User: Which surface of the target does this minibinder cover? The target is a four helix bundle protein from Chitinophagaceae.

Target sequence: MEQTKPYKSFNDLEVWKAARLYKKAIYDLSITFPSTEKYRLEDQMIRASRSIGSNIAEGYGRYTYKDQLHFCIQARGSLFETVNHLIDAYDCKYIDKETLQNFKNQANEVEKLLNGYIAWLRTLTKS

Starting binder: DEDEEGKTPEEREKERIVGYIVILLPQLGVDVTEGMVERLLGLSAEELRALLKVLERAVEEREAAAQ

The two are predicted to dock like this:
Amino acid sequence: MEQTKPYKSFNDLEVWKAARLYKKAIYDLSITFPSTEKYRLEDQMIRASRSIGSNIAEGYGRYTYKDQLHFCIQARGSLFETVNHLIDAYDCKYIDKETLQNFKNQANEVEKLLNGYIAWLRTLTKS
Amino acid sequence: DEDEEGKTPEEREKERIVGYIVILLPQLGVDVTEGMVERLLGLSAEELRALLKVLERAVEEREAAAQ
């Protein structure tokens, strides 16, 4: 009897859940920017933050660890893009230093989970 | 006994357990490296199951304390 195994759901779910919470926070922040940024910084931040979770989900649907690794590395790249956009928002004075640091902390928590997952996948693809 | 990739059920179990461990360790403030994963995969399935149980309890205790 084929039953869904919890490990695959839990591992991907935890990383995906962290990415989901982060993108929700990014969305709520991004829509407070001036209307002149609607199709610029706001759009870029929303798209980058949504790409984190969508890449994790795409990797989860793959059969090989090598394919999963590829998408998880892309997810991490999108995470770094969001940090760059947060710094841009700070430089434009759309957010203060406390807000920037808070979001950088949230991004770091997602990064730690991604790094652990990537290390696991990379080790498995080498063996 | 082995699957199409030449892995036994025990090897698959170890890979799965280490996959859980690498998600739990960062929650306890431990950064995961490839070297650490390799060392973990060198443990027996029994040792890994015991370690997983300890880590799960530690995470649960930390979450309860954080409220």

Expert: It lies mainly along the target helix running from Lys112 to Lys126, and also reaches the target's N-terminal region. All structures and outcomes here come from computer predictions, not laboratory measurements. Each round edits the best binder so far, the parent sequence.

User: Binder Glu38 forms a salt bridge with target Lys126. What does Glu38Lys do?

Expert: It ranks worse, and the binder cannot be placed reliably. Two lysines facing each other probably repel.

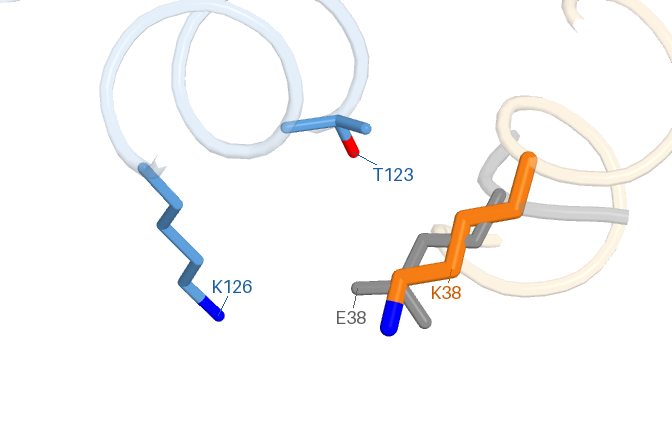
Glu38Lys beside target Thr123 and Lys126, with the old side chain gray, the new one orange and target residues blue. These views use one predicted model apiece and draw its polar contacts as dashes; a bond that most other predictions lack is treated as absent in the text.

User: What about Ile23Met? The isoleucine, in the binder's first helix, touches target Asn11 and Glu14.

Expert: Computed binding goes up sharply, and this becomes the parent sequence. Methionine contacts target Tyr7, Glu14, Val15, Leu113 and Tyr117. Its longer, flexible chain seems to reach a largely hydrophobic patch that branched isoleucine misses.

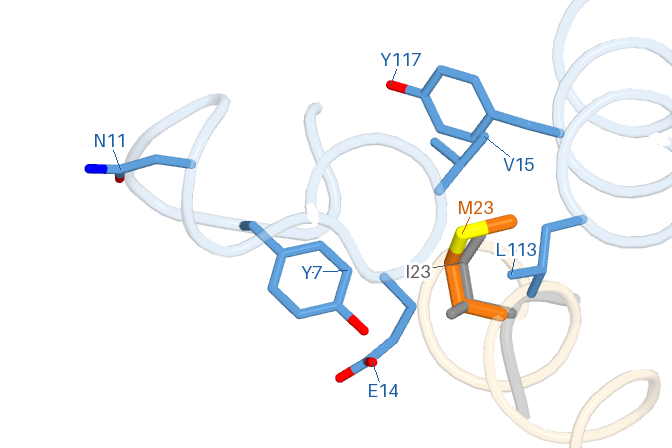
Ile23Met among target Tyr7, Asn11, Glu14, Val15, Leu113 and Tyr117.

User: Binder Glu15 hydrogen-bonds to target Thr4 and Tyr65, touches Leu124 and has a backbone hydrogen bond to Trp120. How does Glu15Ile fare?

Expert: It ranks better and is kept. Isoleucine retains the backbone bond and rests against target Thr4, Trp120 and Leu124. Covering that mostly nonpolar surface probably outweighs the lost hydrogen bonds.

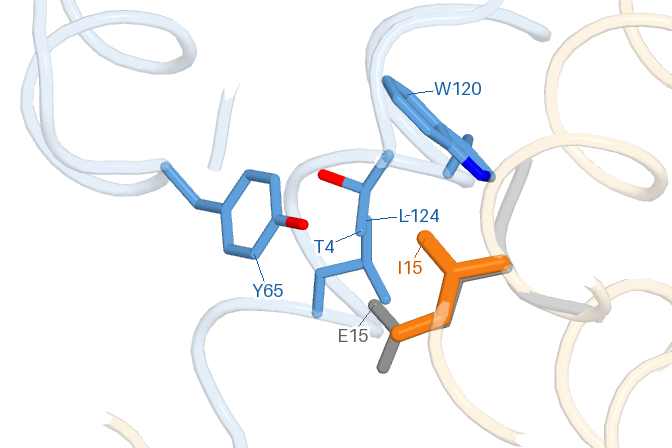
Glu15Ile with target Thr4, Tyr65, Trp120 and Leu124.

User: In the binder's second helix, Glu34 touches target Ala119 and forms salt bridges with Arg122 and Lys126. What happens with Glu34Pro?

Expert: Computed binding goes down steeply, with no dependable model of the complex. Proline lacks glutamate's polar reach and may also constrain the backbone unfavorably.

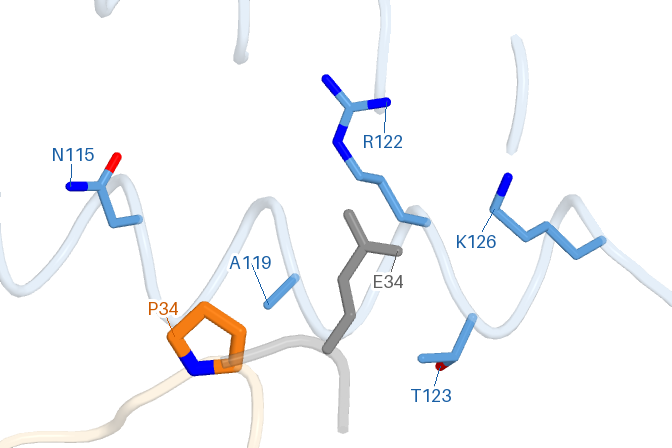
Glu34Pro near target Ala119, Arg122 and Lys126.

User: And Glu34Thr with Val37Trp? The valine sits against target Ala119, Trp120 and Thr123.

Expert: The pair ranks far worse and leaves the binder's placement uncertain. Tryptophan may be too large for the valine's space, but either edit could be responsible.

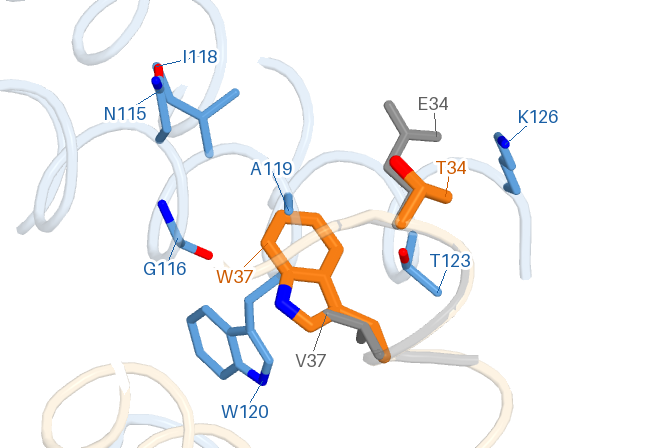
Val37Trp and Glu34Thr laid onto the parent's pose, near target Ala119, Trp120, Thr123 and Lys126.

User: Binder Leu41 only grazes target Thr123 and Leu124. What does Leu41Phe do?

Expert: Computed binding goes up, so the edit joins the parent sequence. Phenylalanine lies against target Trp120, Thr123 and Leu124, its larger ring apparently closing a gap that leucine leaves open.

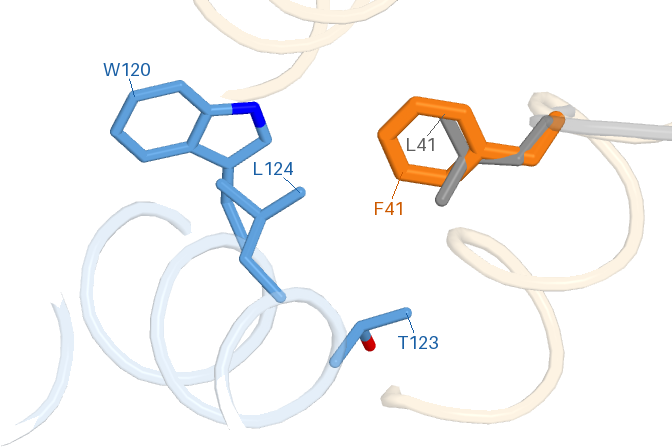
Leu41Phe with target Trp120, Thr123 and Leu124.

User: How about Tyr20Ile with Pro26Gln? The tyrosine touches target Pro6 and Tyr7 and hydrogen-bonds to the Pro6 backbone, while the binder's proline meets target Lys112 and Leu113.

Expert: Together they rank far worse. Isoleucine touches only target Pro6, without the hydrogen bond, and glutamine bonds to the backbone of target Leu113. Binder Val18 and Val22 lose contact with target Trp120, and Val22 with target Gly116 too. The first helix may sit less snugly, though the edits' effects cannot be separated.

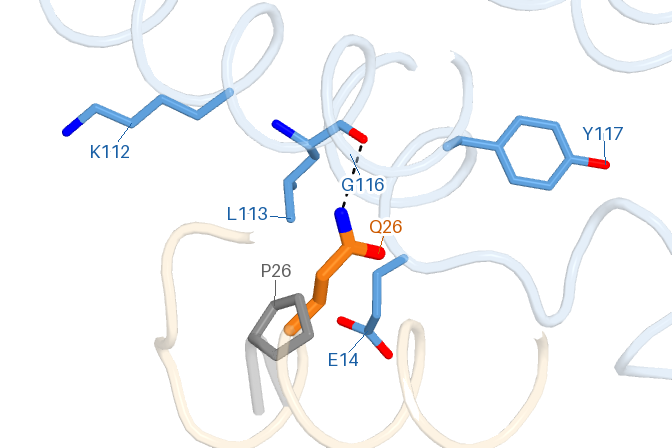
Pro26Gln near target Glu14, Lys112 and Leu113, with the old binder laid onto the new pose.

User: What if Glu34Gln removes the charge that pairs with target Arg122 and Lys126?

Expert: The ranking is about level, and the parent sequence stays. Glutamine still touches target Ala119 and Arg122, and hydrogen-bonds to Thr123 and the Ala119 backbone. These bonds plausibly offset the salt bridges, so the charge itself looks dispensable.

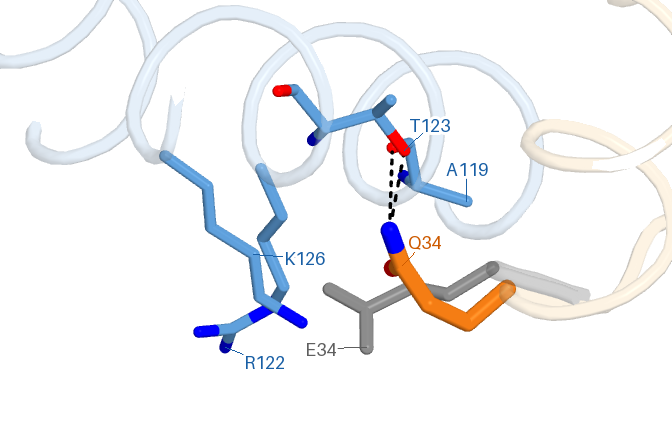
Glu34Gln with target Ala119, Arg122, Thr123 and Lys126.

User: Val37Ala trims the side chain facing target Ala119, Trp120 and Thr123. What follows?

Expert: Computed binding goes down a long way. Alanine reaches only target Trp120, and the binder shifts: its Phe41 leaves target Thr123 and Leu124, and its Glu34 loses the bridge to target Arg122. New contacts form at target Tyr63 and Tyr65, but valine's bulk seems necessary to seat the second helix.

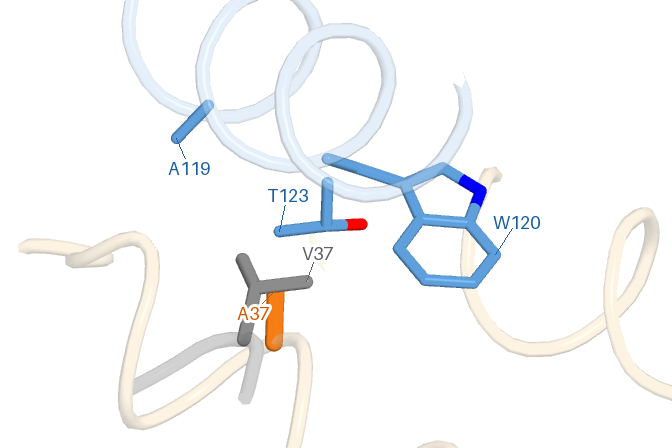
Val37Ala facing target Ala119, Trp120 and Thr123.

User: And Glu34Tyr, replacing the glutamate that bridges target Arg122 and Lys126?

Expert: That ranks worse. Tyrosine lies along target Arg122, Thr123 and Lys126, while binder Val37 loses target Trp120. That loss also occurs with glutamine, so the likelier cause is that no hydrogen bonds replace the salt bridges.

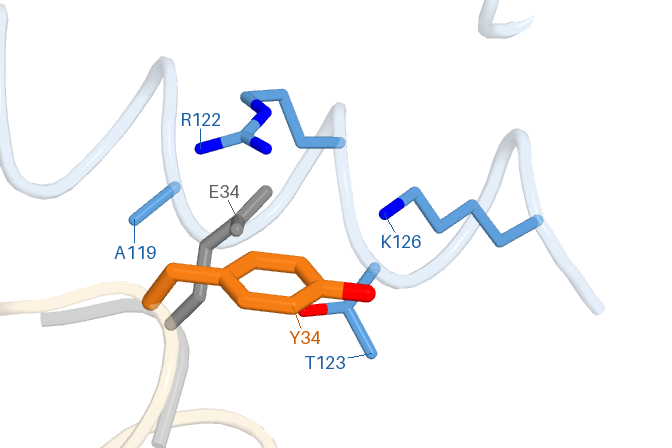
Glu34Tyr beside target Ala119, Arg122, Thr123 and Lys126.

User: What of Glu4Asp with Ile15Tyr? The glutamate has no consistent partner, and the isoleucine touches target Thr4, Trp120 and Leu124.

Expert: This variant ranks far worse, and no reliable arrangement emerges. Tyrosine may crowd the isoleucine's site, although a contribution from Glu4Asp cannot be excluded.

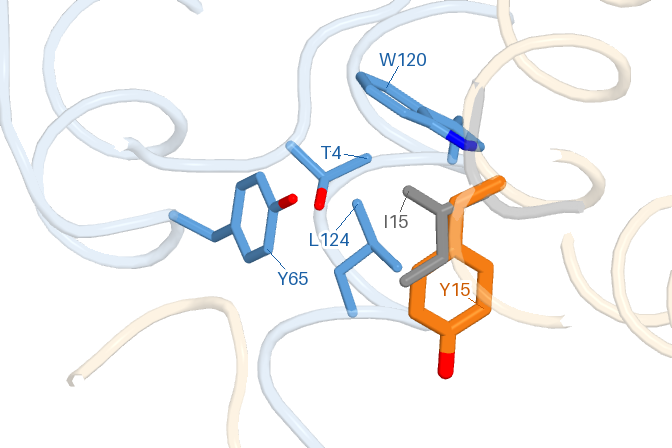
Ile15Tyr with target Thr4, Tyr65, Trp120 and Leu124.

User: Val32, in the loop between the binder's helices, rests on target Gly116. How does Val32Trp do?

Expert: Computed binding goes down heavily. Tryptophan still meets that glycine, but binder Glu34 loses target Ala119 and its bridge to Arg122, and binder Val37 loses target Trp120. The large ring may wedge the second helix away.

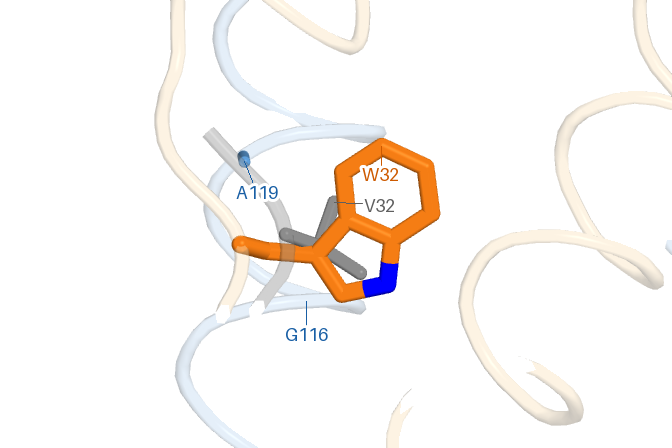
Val32Trp next to target Gly116 and Ala119.

User: And Val32Gln, at that same contact with target Gly116?

Expert: It ranks far worse, with no trustworthy placement to inspect. Glycine leaves the target helix exposed, and that surface probably suits a compact nonpolar partner better than a longer polar one.

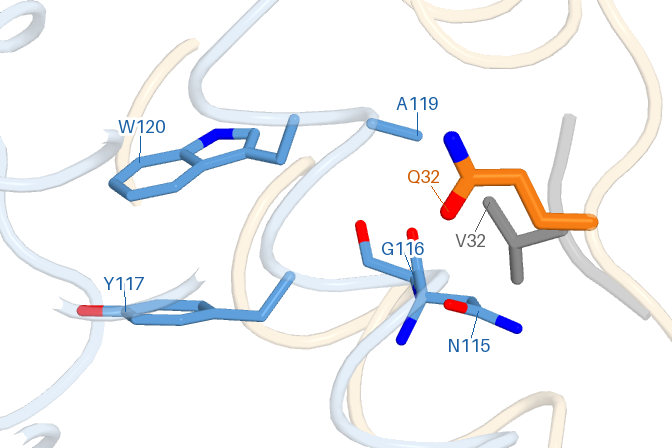
Val32Gln laid onto the parent's pose, near target Asn115, Gly116 and Ala119.

User: What about Asp1Asn with Pro26Ala? The aspartate makes no lasting contact, and the proline touches target Lys112 and Leu113.

Expert: The pair ranks better, and both edits carry forward. Asparagine touches target Tyr63 and makes a backbone hydrogen bond to it, alanine meets target Leu113, and the backbone of binder Gly29 bonds to target Lys112. Binder Val22 loses target Trp120, and binder Glu34 its bridge to target Arg122. Removing proline may relax the helix end, but neither edit is tested alone.

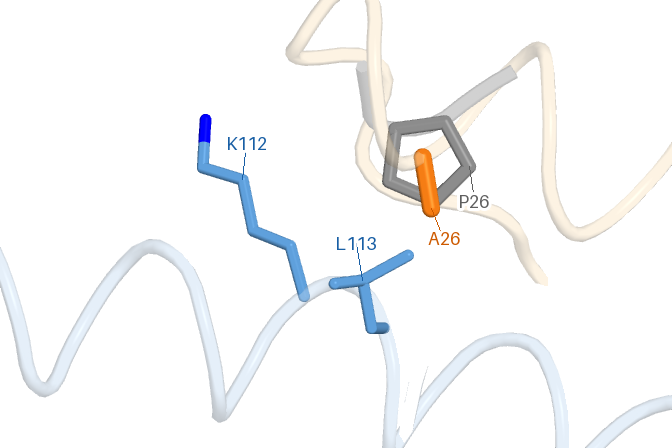
Pro26Ala with target Lys112 and Leu113.

User: With binder Asn1 now against target Tyr63, what does Asn1Val do?

Expert: Computed binding is essentially unchanged, so asparagine stays. Valine finds no steady partner, and binder Asp3 loses target Tyr65 and Thr64, suggesting that these particular contacts add little.

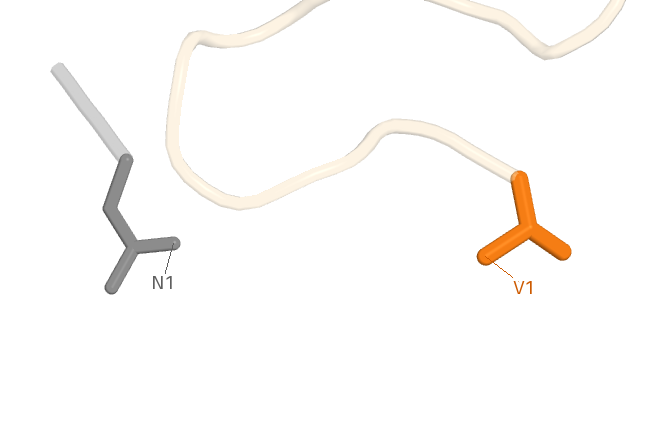
Asn1Val with the old binder laid onto the new pose and no target residue close enough to draw.

User: Binder Glu2 has a backbone hydrogen bond to target Tyr63. How does Glu2Lys compare?

Expert: It ranks better and enters the parent sequence. Lysine bonds backbone to backbone with that tyrosine and also leans against it, while binder Glu4 gains contact with target Tyr65. The long side chain may help settle the binder's tail there.

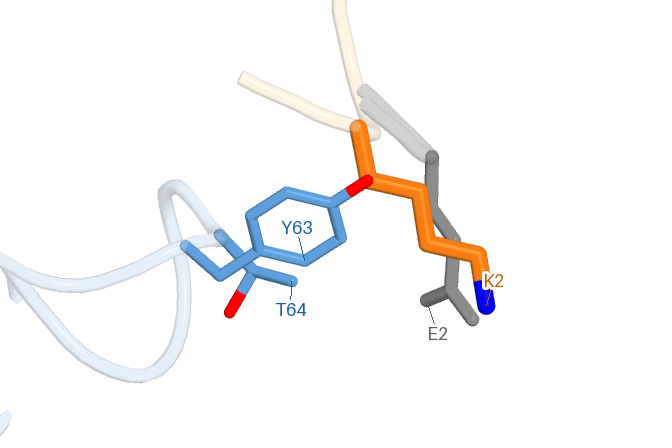
Glu2Lys beside target Tyr63 and Thr64.

User: What happens with Glu38Leu plus Phe41Val? The glutamate pairs with target Lys126, and the phenylalanine covers target Trp120, Thr123 and Leu124.

Expert: Computed binding goes down. Leucine touches target Thr123 but cannot form a salt bridge, and valine makes no stable contact. Either loss, or both, could explain the drop.

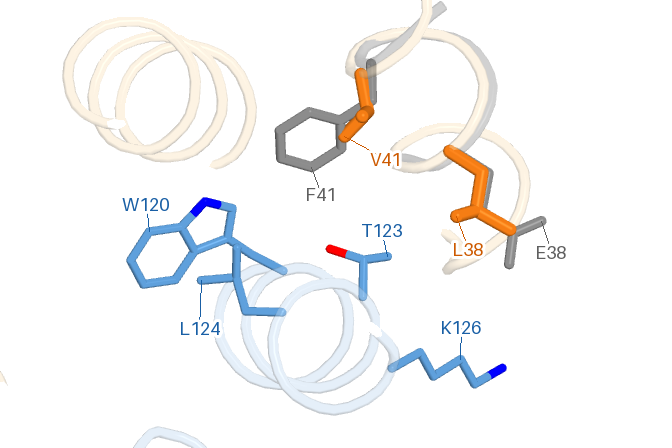
Phe41Val and Glu38Leu with target Trp120, Thr123, Leu124 and Lys126.

User: Binder Val22 sits against target Gly116. What does Val22Ala do?

Expert: It ranks far worse. Alanine only brushes target Gly116 and Ala119, binder Met23 loses target Glu14, and binder Lys2 no longer leans on target Tyr63. Because glycine has no side chain, the binder probably has to supply the bulk here.

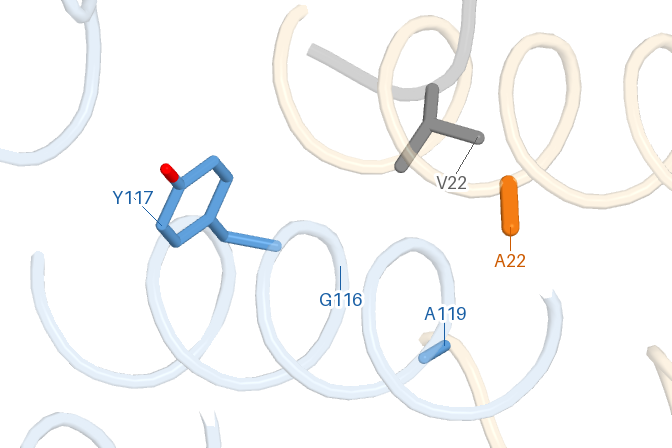
Val22Ala near target Gly116, Tyr117 and Ala119.

User: Which design ranks best overall?

Expert: The one carrying Asp1Asn, Glu2Lys, Glu15Ile, Ile23Met, Pro26Ala and Leu41Phe. It ranks far better than the start, and its interface is predicted with confidence.

Its sequence: NKDEEGKTPEEREKIRIVGYIVMLLAQLGVDVTEGMVERLFGLSAEELRALLKVLERAVEEREAAAQ

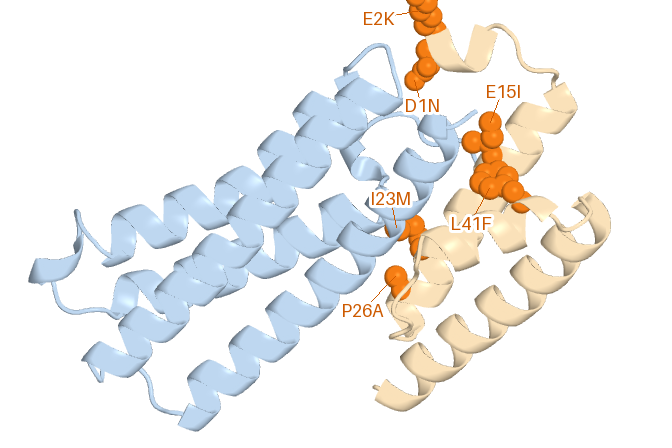
The whole final complex, with the target pale blue, the binder pale orange and side chains that differ from the start as orange spheres.

User: So what does this target want from a binder?

Expert: The predictions favor well-fitted nonpolar side chains along the target helix. That means flexible methionine at binder position 23 for target Leu113 and Tyr117, and isoleucine at 15 and phenylalanine at 41 around target Trp120 and Leu124. Binder valines at 22 and 32 cover target Gly116, and another at 37 meets target Ala119, Trp120 and Thr123.

At the edges, they favor binder Glu38 opposite target Lys126, glutamate or glutamine at binder position 34, and binder Lys2 against target Tyr63. Binder Ala26 has support only as part of a pair.

Within the binder, they argue against shrinking Val22 or Val37, making position 32 bulky or polar, putting proline or tyrosine at 34, and reversing the charge at 38. Large aromatics at 15 or 37 also look unfavorable, though that evidence comes only from paired edits.